User: A tryptophan sits on a strand in the binding site of a DUF2833 domain-containing protein from the Stenotrophomonas maltophilia group, my target for a 71-residue minibinder.

The target sequence is: MNIVRPTVASDAALLARNLRDQDRREIVALTDESMTSVVETSVAASDKCYTWANEGRVVAIFGVAATDIPEIGCTWMLATDELVTEKDFMFSFGTRFVDEFNSMYPVLENYILPDNYVCLKWLERMGFVFDEPEPFGPHGVPFVRFTRILPCA

The starting binder is: MLKTEISAEDRRALFKTIARFFREGGPFEDLEEVIRRFFRENGLDADNPEFFSSVYGAFLYVVYKFLGRTR

Co-folded model of the target and the binder:
């Protein structure tokens, strides 16, 4: 059974061991450090953090964090390969959490690799808009900035 | 006496410190010193190079991804 629940401390290490190659590529584009340290730091920084689990397996962790600009929240997700095989479930809960995060921050923002097709499609369907790719991080790997501005009722 | 592990509570406090630093106009080139000062103020061993590098690298990732800093 697929569920979404608040993240607990042990989720970060479980996710980090099973990160899909696409998300590992995003992390290594920006840092040389361990996947576990990165996931633990991402969770700790977040105002809200949720875990998607299927049959007790951690499929993804996602959330929202404050940025240095009060009106802007950073939304993020890191996942295992099960995200791809269970993507219908990901689409089924997405609007609920994106709307919650936009209620906290009128602008949601982050950066994504241009070949992360599954997540790009999900973001587009959730109402995010995309900038042109640009060099990003210490190695100048191209990333795409995406944003969602709180929609009118 | 100095710690060589960082708690989730300290990670959260450090993230907030870094976000405030940038909100107040702090330059990216000073990020390492911000983190070293946090270590000193919270009893974390900044002279342990593996420990410092691990925390610095994880926060570098979060600075790029969560705060949107680009080169």
């Amino acid at each position: 059974m697929n569920i979404v629940r608040p993240t607990v401390a042990s989720d970060a290490a479980l996710l980090a061991r099973n990160l899909r190659d696409q998300d590992r590529r995003e992390i290594v584009a920006l840092t040389d450090e361990s996947m576990t340290s990165v996931v633990e730091t991402s969770v700790a920084a977040s105002d809200k953090c949720y875990t998607w689990a299927n049959e007790g397996r951690v499929v993804a962790i996602f959330g929202v964090a404050a940025t240095d600009i009060p009106e802007i929240g950073c939304t993020w997700m890191l996942a295992t390969d099960e995200l791809v095989t269970e993507k219908d479930f990901m689409f089924s809960f997405g609007t609920r959490f994106v709307d919650e995060f936009n209620s906290m921050y009128p602008v949601l923002e982050n950066y994504i690799l241009p070949d992360n097709y599954v997540c790009l499609k999900w973001l587009e369907r959730m109402g995010f808009v995309f900038d042109e790719p640009e060099p990003f991080g210490p190695h100048g790997v191209p990333f795409v900035r995406f944003t969602r501005i709180l929609p009118c009722a | 006496m100095l710690k060589t592990e960082i708690s989730a509570e300290d990670r959260r406090a450090l993230f907030k410190t870094i976000a405030r630093f940038f909100r107040e106009g702090g330059p990216f080139e000073d990020l390492e010193e911000v983190i070293r000062r946090f270590f000193r103020e919270n009893g974390l061993d900044a002279d342990n190079p593996e420990f410092f590098s691990s925390v610095y690298g994880a926060f570098l990732y979060v600075v790029y991804k969560f705060l949107g800093r680009t080169r």

How do they meet?

Reply: All structures and binding outcomes here are computed, not measured. The binder's first and third helices lie against target helices, strands and loops, with its Phe66 touching that tryptophan, the target's Trp76. Each variant makes substitutions in the template, the best binder so far, and is compared with it.

User: The binder's Arg12 touches the target's Ala44 and hydrogen-bonds to its backbone, while its Phe22 rests on the target's Asp68. What does methionine in place of both do to the interaction?

Reply: It is predicted to loosen it greatly, leaving no reliable pose. Losing a hydrogen-bond donor or an aromatic ring could be responsible; the two cannot be separated here.

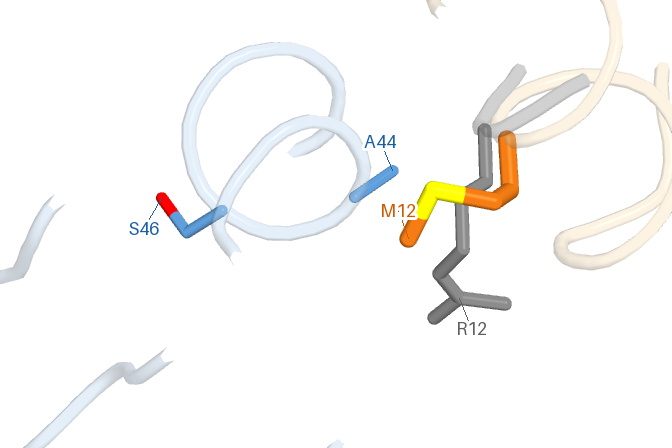
Methionine (orange) in place of Arg12 (gray), overlaid on the template's pose near the target's Ala44 and Ser46 (blue). The close-ups each come from a single predicted structure, whose polar contacts are dashed; the text counts only contacts that most of the models share.

User: Lys65, on the binder's third helix, forms a salt bridge with the target's Glu26, touches Leu30 and hydrogen-bonds to the Tyr111 backbone. Would asparagine in its place keep, gain or lose binding?

Reply: It is likely to lose a great deal, and no convincing complex emerges. Asparagine is neutral and probably too short to reach both polar partners.

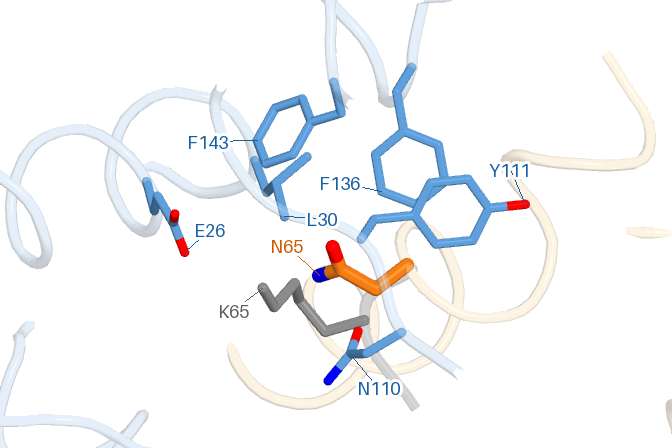
Asparagine in place of Lys65, overlaid on the template's pose near the target's Glu26, Leu30 and Tyr111.

User: Is asparagine in place of Ala58, which sits against the target's Ser37 and Thr41, a good or bad idea for binding?

Reply: A bad idea: predicted binding drops sharply, and the binder's placement becomes uncertain. The helices may lie too close here for a larger side chain.

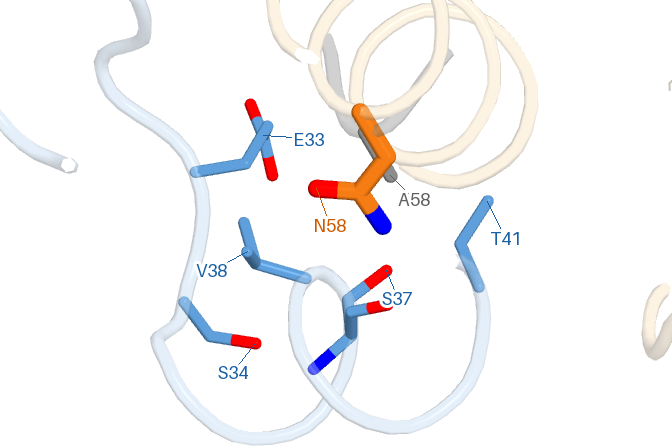
Asparagine in place of Ala58, overlaid on the template's pose beside the target's Ser37 and Thr41.

User: The binder's Arg11 pairs with the target's Glu40, hydrogen-bonds to Thr41 and touches Ala44. Its Tyr61 lies against the target's Ile27, Leu30, Thr31 and Val38. Does leucine in place of Arg11, with phenylalanine in place of Tyr61, outperform the template?

Reply: No, it is predicted to underperform. Phenylalanine keeps the same neighbors, while leucine retains only Ala44. The lost salt bridge is a plausible cause, though the missing tyrosine hydroxyl could also matter.

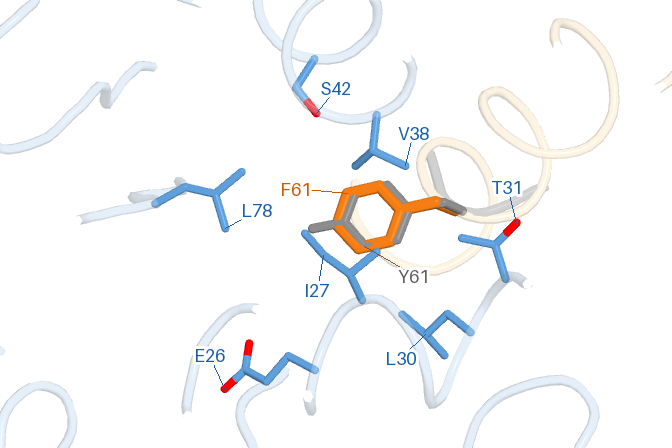
Phenylalanine in place of Tyr61, among the target's Ile27, Leu30, Thr31 and Val38.

User: The binder's Phe15 touches the target's Ala45. What does tyrosine in its place do, again with phenylalanine in place of Tyr61 against Ile27 and its neighbors?

Reply: The modelled interaction loosens greatly, with no dependable pose. A hydroxyl at position 15 may be hard to bury, but this pairing cannot establish that.

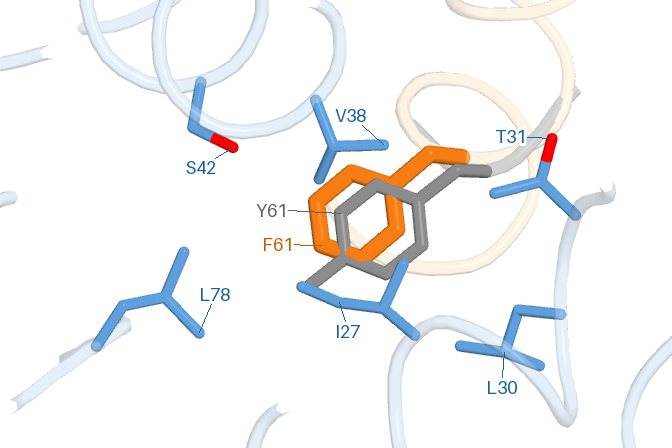
Phenylalanine in place of Tyr61, with the target's Ile27, Leu30, Val38 and Leu78.

User: Would histidine alone in place of Tyr61, on that same patch, keep, gain or lose binding?

Reply: It is expected to lose heavily. Histidine touches the same residues, while elsewhere the binder's Phe22 leaves the target's Asp68 and its Arg11 gains a hydrogen bond to the target's Ser37. A smaller, more polar ring probably suits this largely hydrophobic patch poorly.

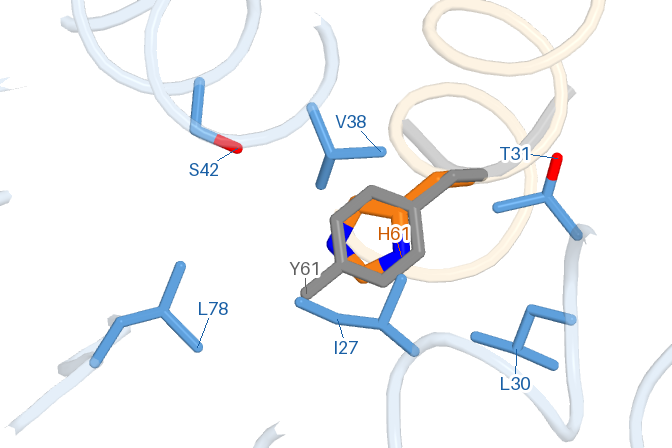
Histidine in place of Tyr61, beside the target's Ile27, Leu30, Thr31 and Val38.

User: Good or bad idea: lysine in place of Arg12, which hydrogen-bonds to the target's Ala44 backbone?

Reply: A good idea, as predicted affinity rises. Lysine keeps the Ala44 contacts and adds a hydrogen bond to the target's Ser46 backbone. Its compact amino group may fit the carbonyls at this helix end better. This variant becomes the template.

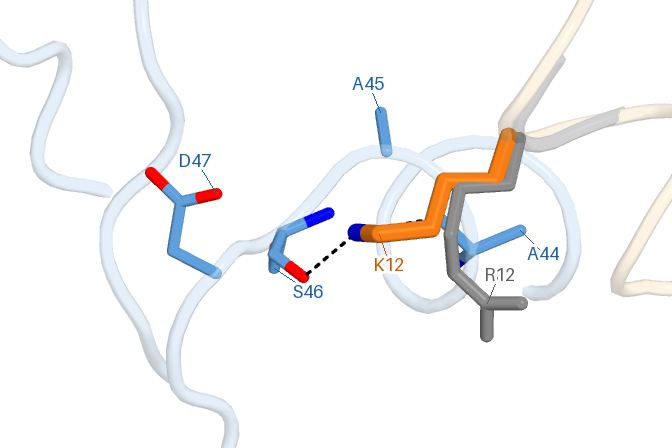
Lysine in place of Arg12, near the target's Ala44 and Ser46.

User: Lys12 now bonds to those backbone groups, and the binder's Phe59 rests on the target's Thr41. Does aspartate in place of Lys12, with leucine in place of Phe59, outperform the template?

Reply: No, it is computed to fall far behind, without a credible pose. Aspartate cannot donate those hydrogen bonds and may repel the carbonyls, although the lost ring could contribute too.

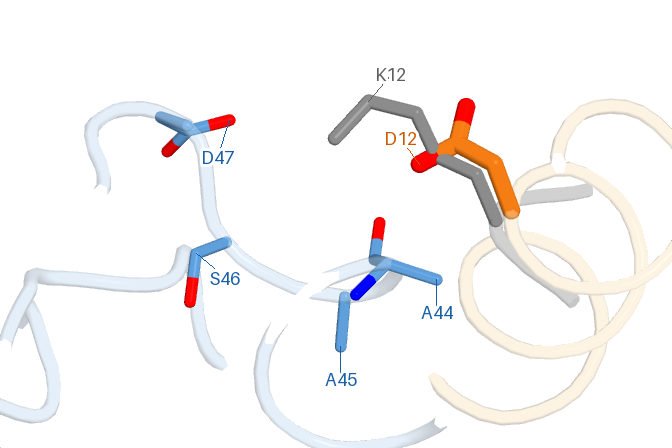
Aspartate in place of Lys12, overlaid on the template's pose near the target's Ala44, Ser46 and Asp47.

User: Ala19, on the binder's first helix, only grazes the target's Asp68. What does glutamine in its place do?

Reply: Nothing notable; the predicted interaction holds. Glutamine touches the target's Thr67 and Asp68 and hydrogen-bonds to the Ala66 and Thr67 backbone. The binder's Arg23 also bonds to the Asp68 backbone. These bonds may merely replace ones made to water. The template stays.

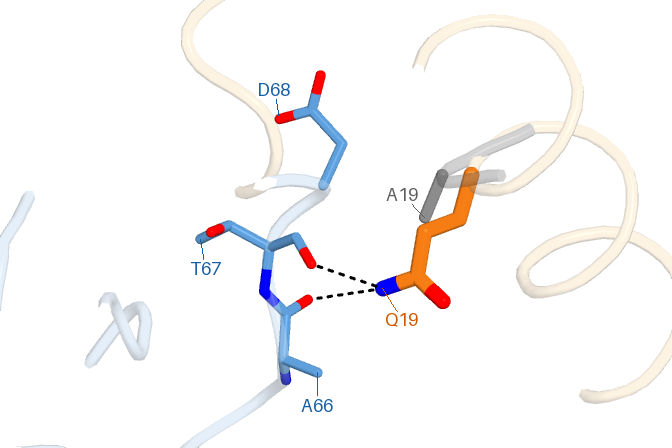
Glutamine in place of Ala19, beside the target's Ala66, Thr67 and Asp68.

User: Would arginine in place of Ala19, at that same glancing contact, keep, gain or lose binding?

Reply: It is likely to gain. Arginine lies along the target's Ala66, Thr67 and Asp68, while the binder's Arg23 shifts its packing to the target's Pro70 and bonds to the Asp68 backbone. Length combined with positive charge may suit this acidic loop, though Arg19 shows no salt bridge. It joins Lys12 in the template.

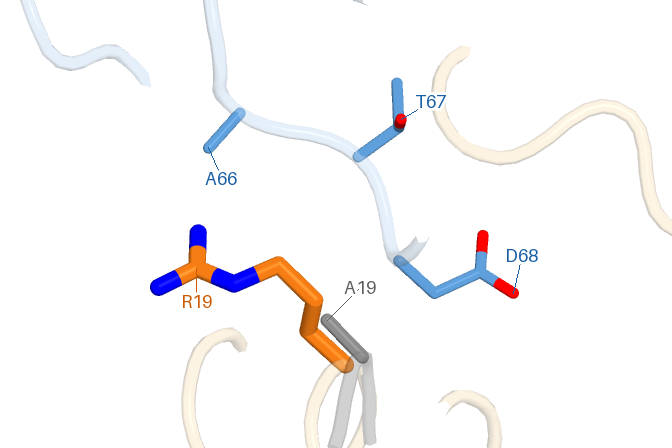
Arginine in place of Ala19, alongside the target's Ala66, Thr67 and Asp68.

User: Is histidine in place of Lys65, the partner of the target's Glu26 and Tyr111 backbone, a good or bad idea?

Reply: A bad idea; modelled binding drops steeply. Histidine touches the target's Leu30 and Tyr111 and hydrogen-bonds to Asn110, but both original polar links disappear. Like asparagine, it probably lacks the necessary reach and charge.

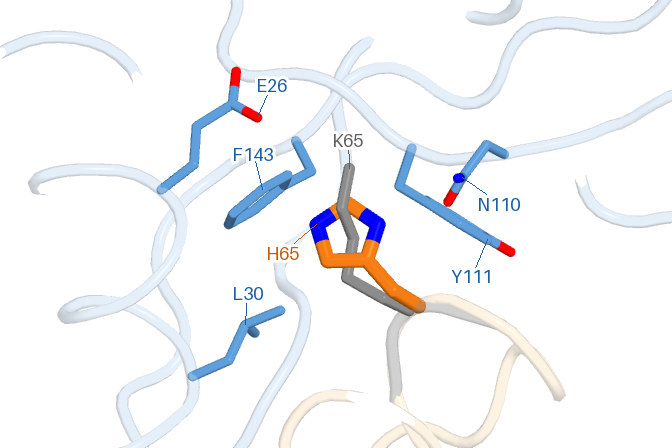
Histidine in place of Lys65, among the target's Glu26, Leu30, Asn110 and Tyr111.

User: Does tyrosine in place of Ala58, against the target's Ser37 and Thr41, outperform the template?

Reply: No, it is predicted to do far worse, and no clear binding arrangement appears. Together with asparagine, this suggests there is little room beyond a methyl group.

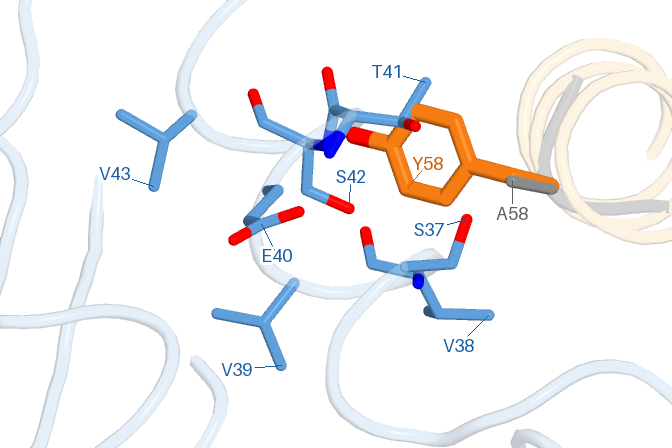
Tyrosine in place of Ala58, overlaid on the template's pose near the target's Ser37, Val38 and Thr41.

User: The binder's Arg11 engages the target's Glu40, Thr41 and Ala44, and its Tyr64 covers the target's Leu30, Phe136, Gly137 and Pro138. What does lysine in place of Arg11 do, with methionine in place of Tyr64?

Reply: The pair is predicted to tighten the interaction. Lysine keeps the Glu40 salt bridge and Ala44 contact but releases Thr41. Methionine keeps Leu30, Phe136 and Pro138, and the binder's Thr70 picks up Gly137. Flexible methionine may settle better on this nonpolar surface, but neither substitution can take sole credit. Both enter the template.

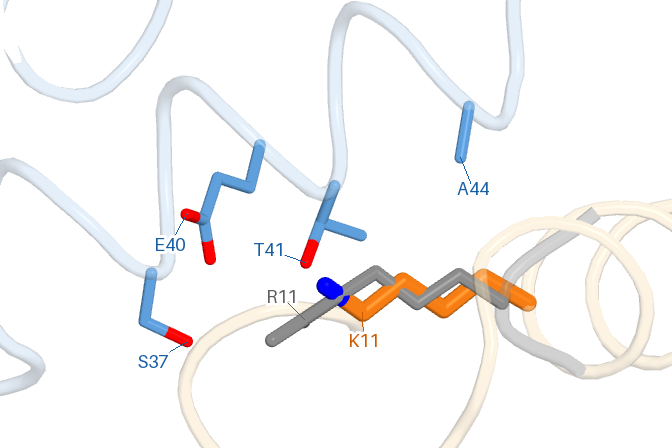
Lysine in place of Arg11, near the target's Glu40, Thr41 and Ala44.

User: The binder's Phe66 nestles among the target's Ser42, Ala45, Ala65, Cys74 and Trp76. Would alanine in its place keep, gain or lose binding?

Reply: It is expected to lose badly, with no trustworthy pose. Removing the ring presumably leaves a hydrophobic pocket empty.

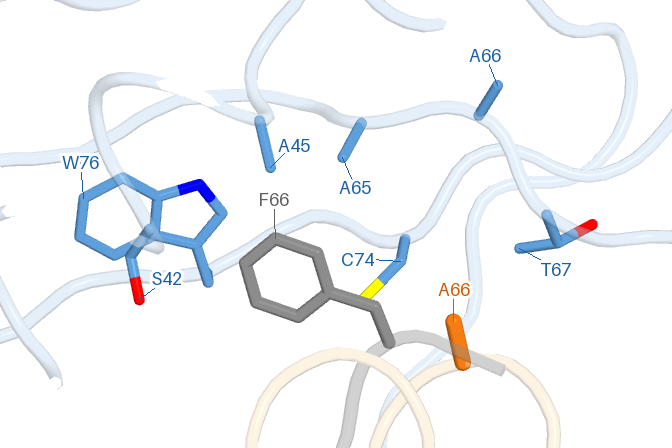
Alanine in place of Phe66, with the target's Ser42, Ala45, Ala65, Cys74 and Trp76.

User: Good or bad idea: valine in place of Phe15, which touches the target's Ala45?

Reply: A bad idea. Computed binding falls sharply and the docking becomes uncertain. Valine is short and a poorer helix former, so it may weaken both the contact and the binder's fold.

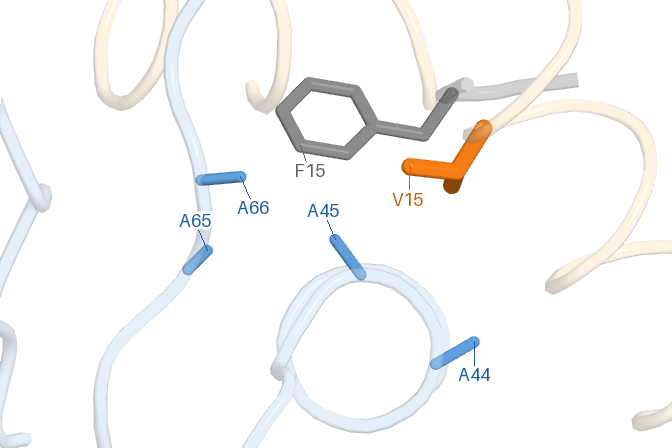
Valine in place of Phe15, near the target's Ala45, Ala65 and Ala66.

User: Gly68, in the loop after the binder's third helix, just brushes the target's Tyr111 and Phe136. Does alanine in its place outperform the template?

Reply: No, it underperforms greatly in the predictions. Alanine finds no lasting contact. The binder's Arg69 loses its salt bridge to the target's Asp68, and the binder's Thr70 leaves the target's Phe136. Glycine may permit a backbone turn that positions this tail.

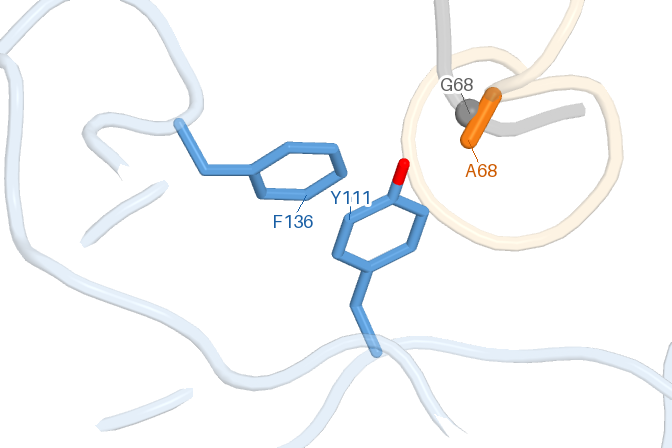
Alanine in place of Gly68, near the target's Tyr111 and Phe136.

User: What does serine do in place of Arg19, which lies along the target's Ala66, Thr67 and Asp68?

Reply: It greatly loosens the predicted interaction. Serine hydrogen-bonds to Asp68 but gives up Ala66, while the binder's Lys11 loses its salt bridge and its Lys12 loses its bonds to the target's backbone. The first helix seems to shift, trading away useful contacts. As with glutamine, new hydrogen bonds here bring no apparent advantage.

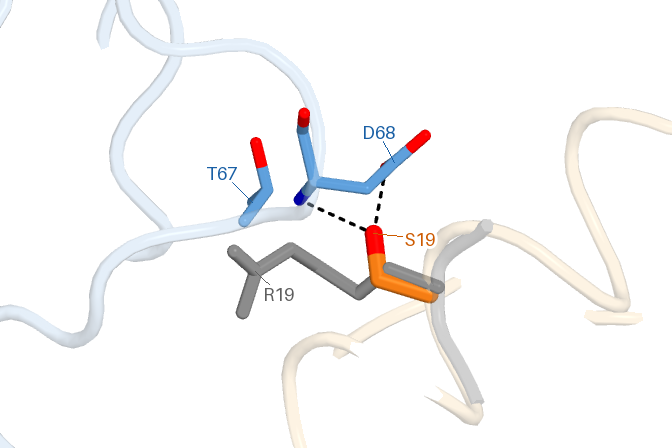
Serine in place of Arg19, with the template overlaid on the new pose beside the target's Thr67 and Asp68.

User: Would leucine in place of Lys65, which contacts the target's Glu26, Leu30 and Tyr111, keep, gain or lose binding?

Reply: It is likely to lose much of it, and no well-defined complex forms. Leucine might pack against Leu30 but cannot supply either polar link, again pointing to lysine's charged tip.

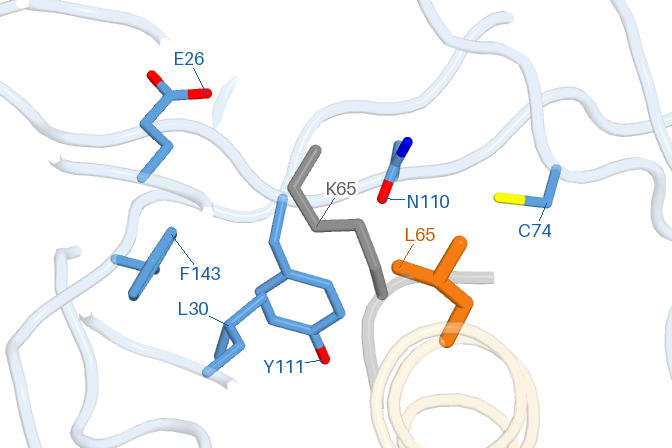
Leucine in place of Lys65, overlaid on the template's pose near the target's Glu26, Leu30 and Tyr111.

User: Is leucine in place of Phe15, against the target's Ala45, a good or bad idea?

Reply: A bad idea, with a large predicted drop. Leucine still touches Ala45, while the binder's Lys12 loses its bond to the target's Ser46 and its Lys65 gains contact with the target's Asn110. These small changes hardly explain the loss. Since leucine forms helices well, the ring's shape may be what matters.

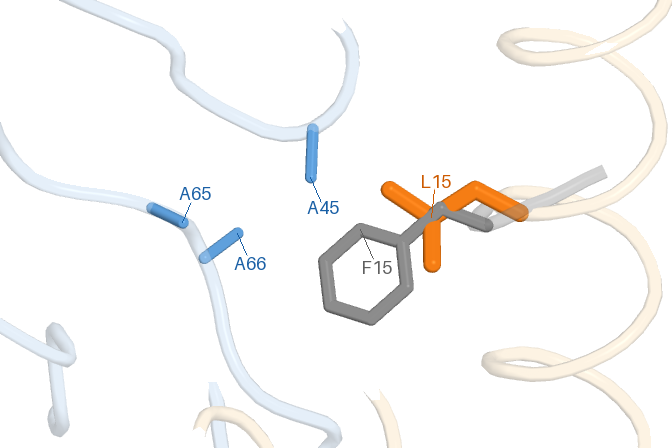
Leucine in place of Phe15, beside the target's Ala45, Ala65 and Ala66.

User: Which design comes out best overall?

Reply: The one with lysine in place of Arg11 and Arg12, arginine in place of Ala19 and methionine in place of Tyr64. It is predicted to bind far better than the starting binder, with a confidently modelled interface.

Its sequence is: MLKTEISAEDKKALFKTIRRFFREGGPFEDLEEVIRRFFRENGLDADNPEFFSSVYGAFLYVVMKFLGRTR

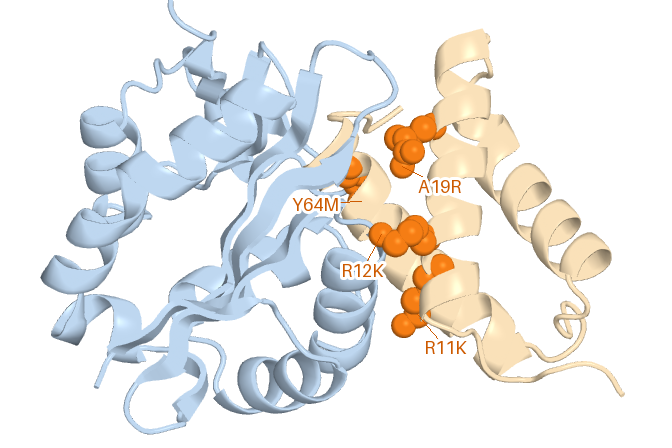
The final complex, with the target pale blue, the binder pale orange and the substituted side chains as orange spheres.

User: What does this target want from a binder?

Reply: On the binder's third helix, the predictions favor Phe66 in the target's Trp76 pocket, Tyr61 on the patch around Ile27, and a small Ala58 against Ser37 and Thr41. They strongly favor Lys65, bridging the target's Glu26 and Tyr111 backbone, and Gly68 in the binder's following loop.

On the first helix, they favor Phe15 against the target's Ala45, Lys12 at the Ala44 and Ser46 backbone, and Arg19 along the Asp68 loop. The binder's Lys11, facing the target's Glu40, and its Met64, beside the target's Phe136, are supported only as a pair.

They argue against shrinking the rings at binder positions 15, 61 and 66, enlarging positions 58 or 68, removing the charge at 65, or trading Arg19 for serine's extra hydrogen bonds.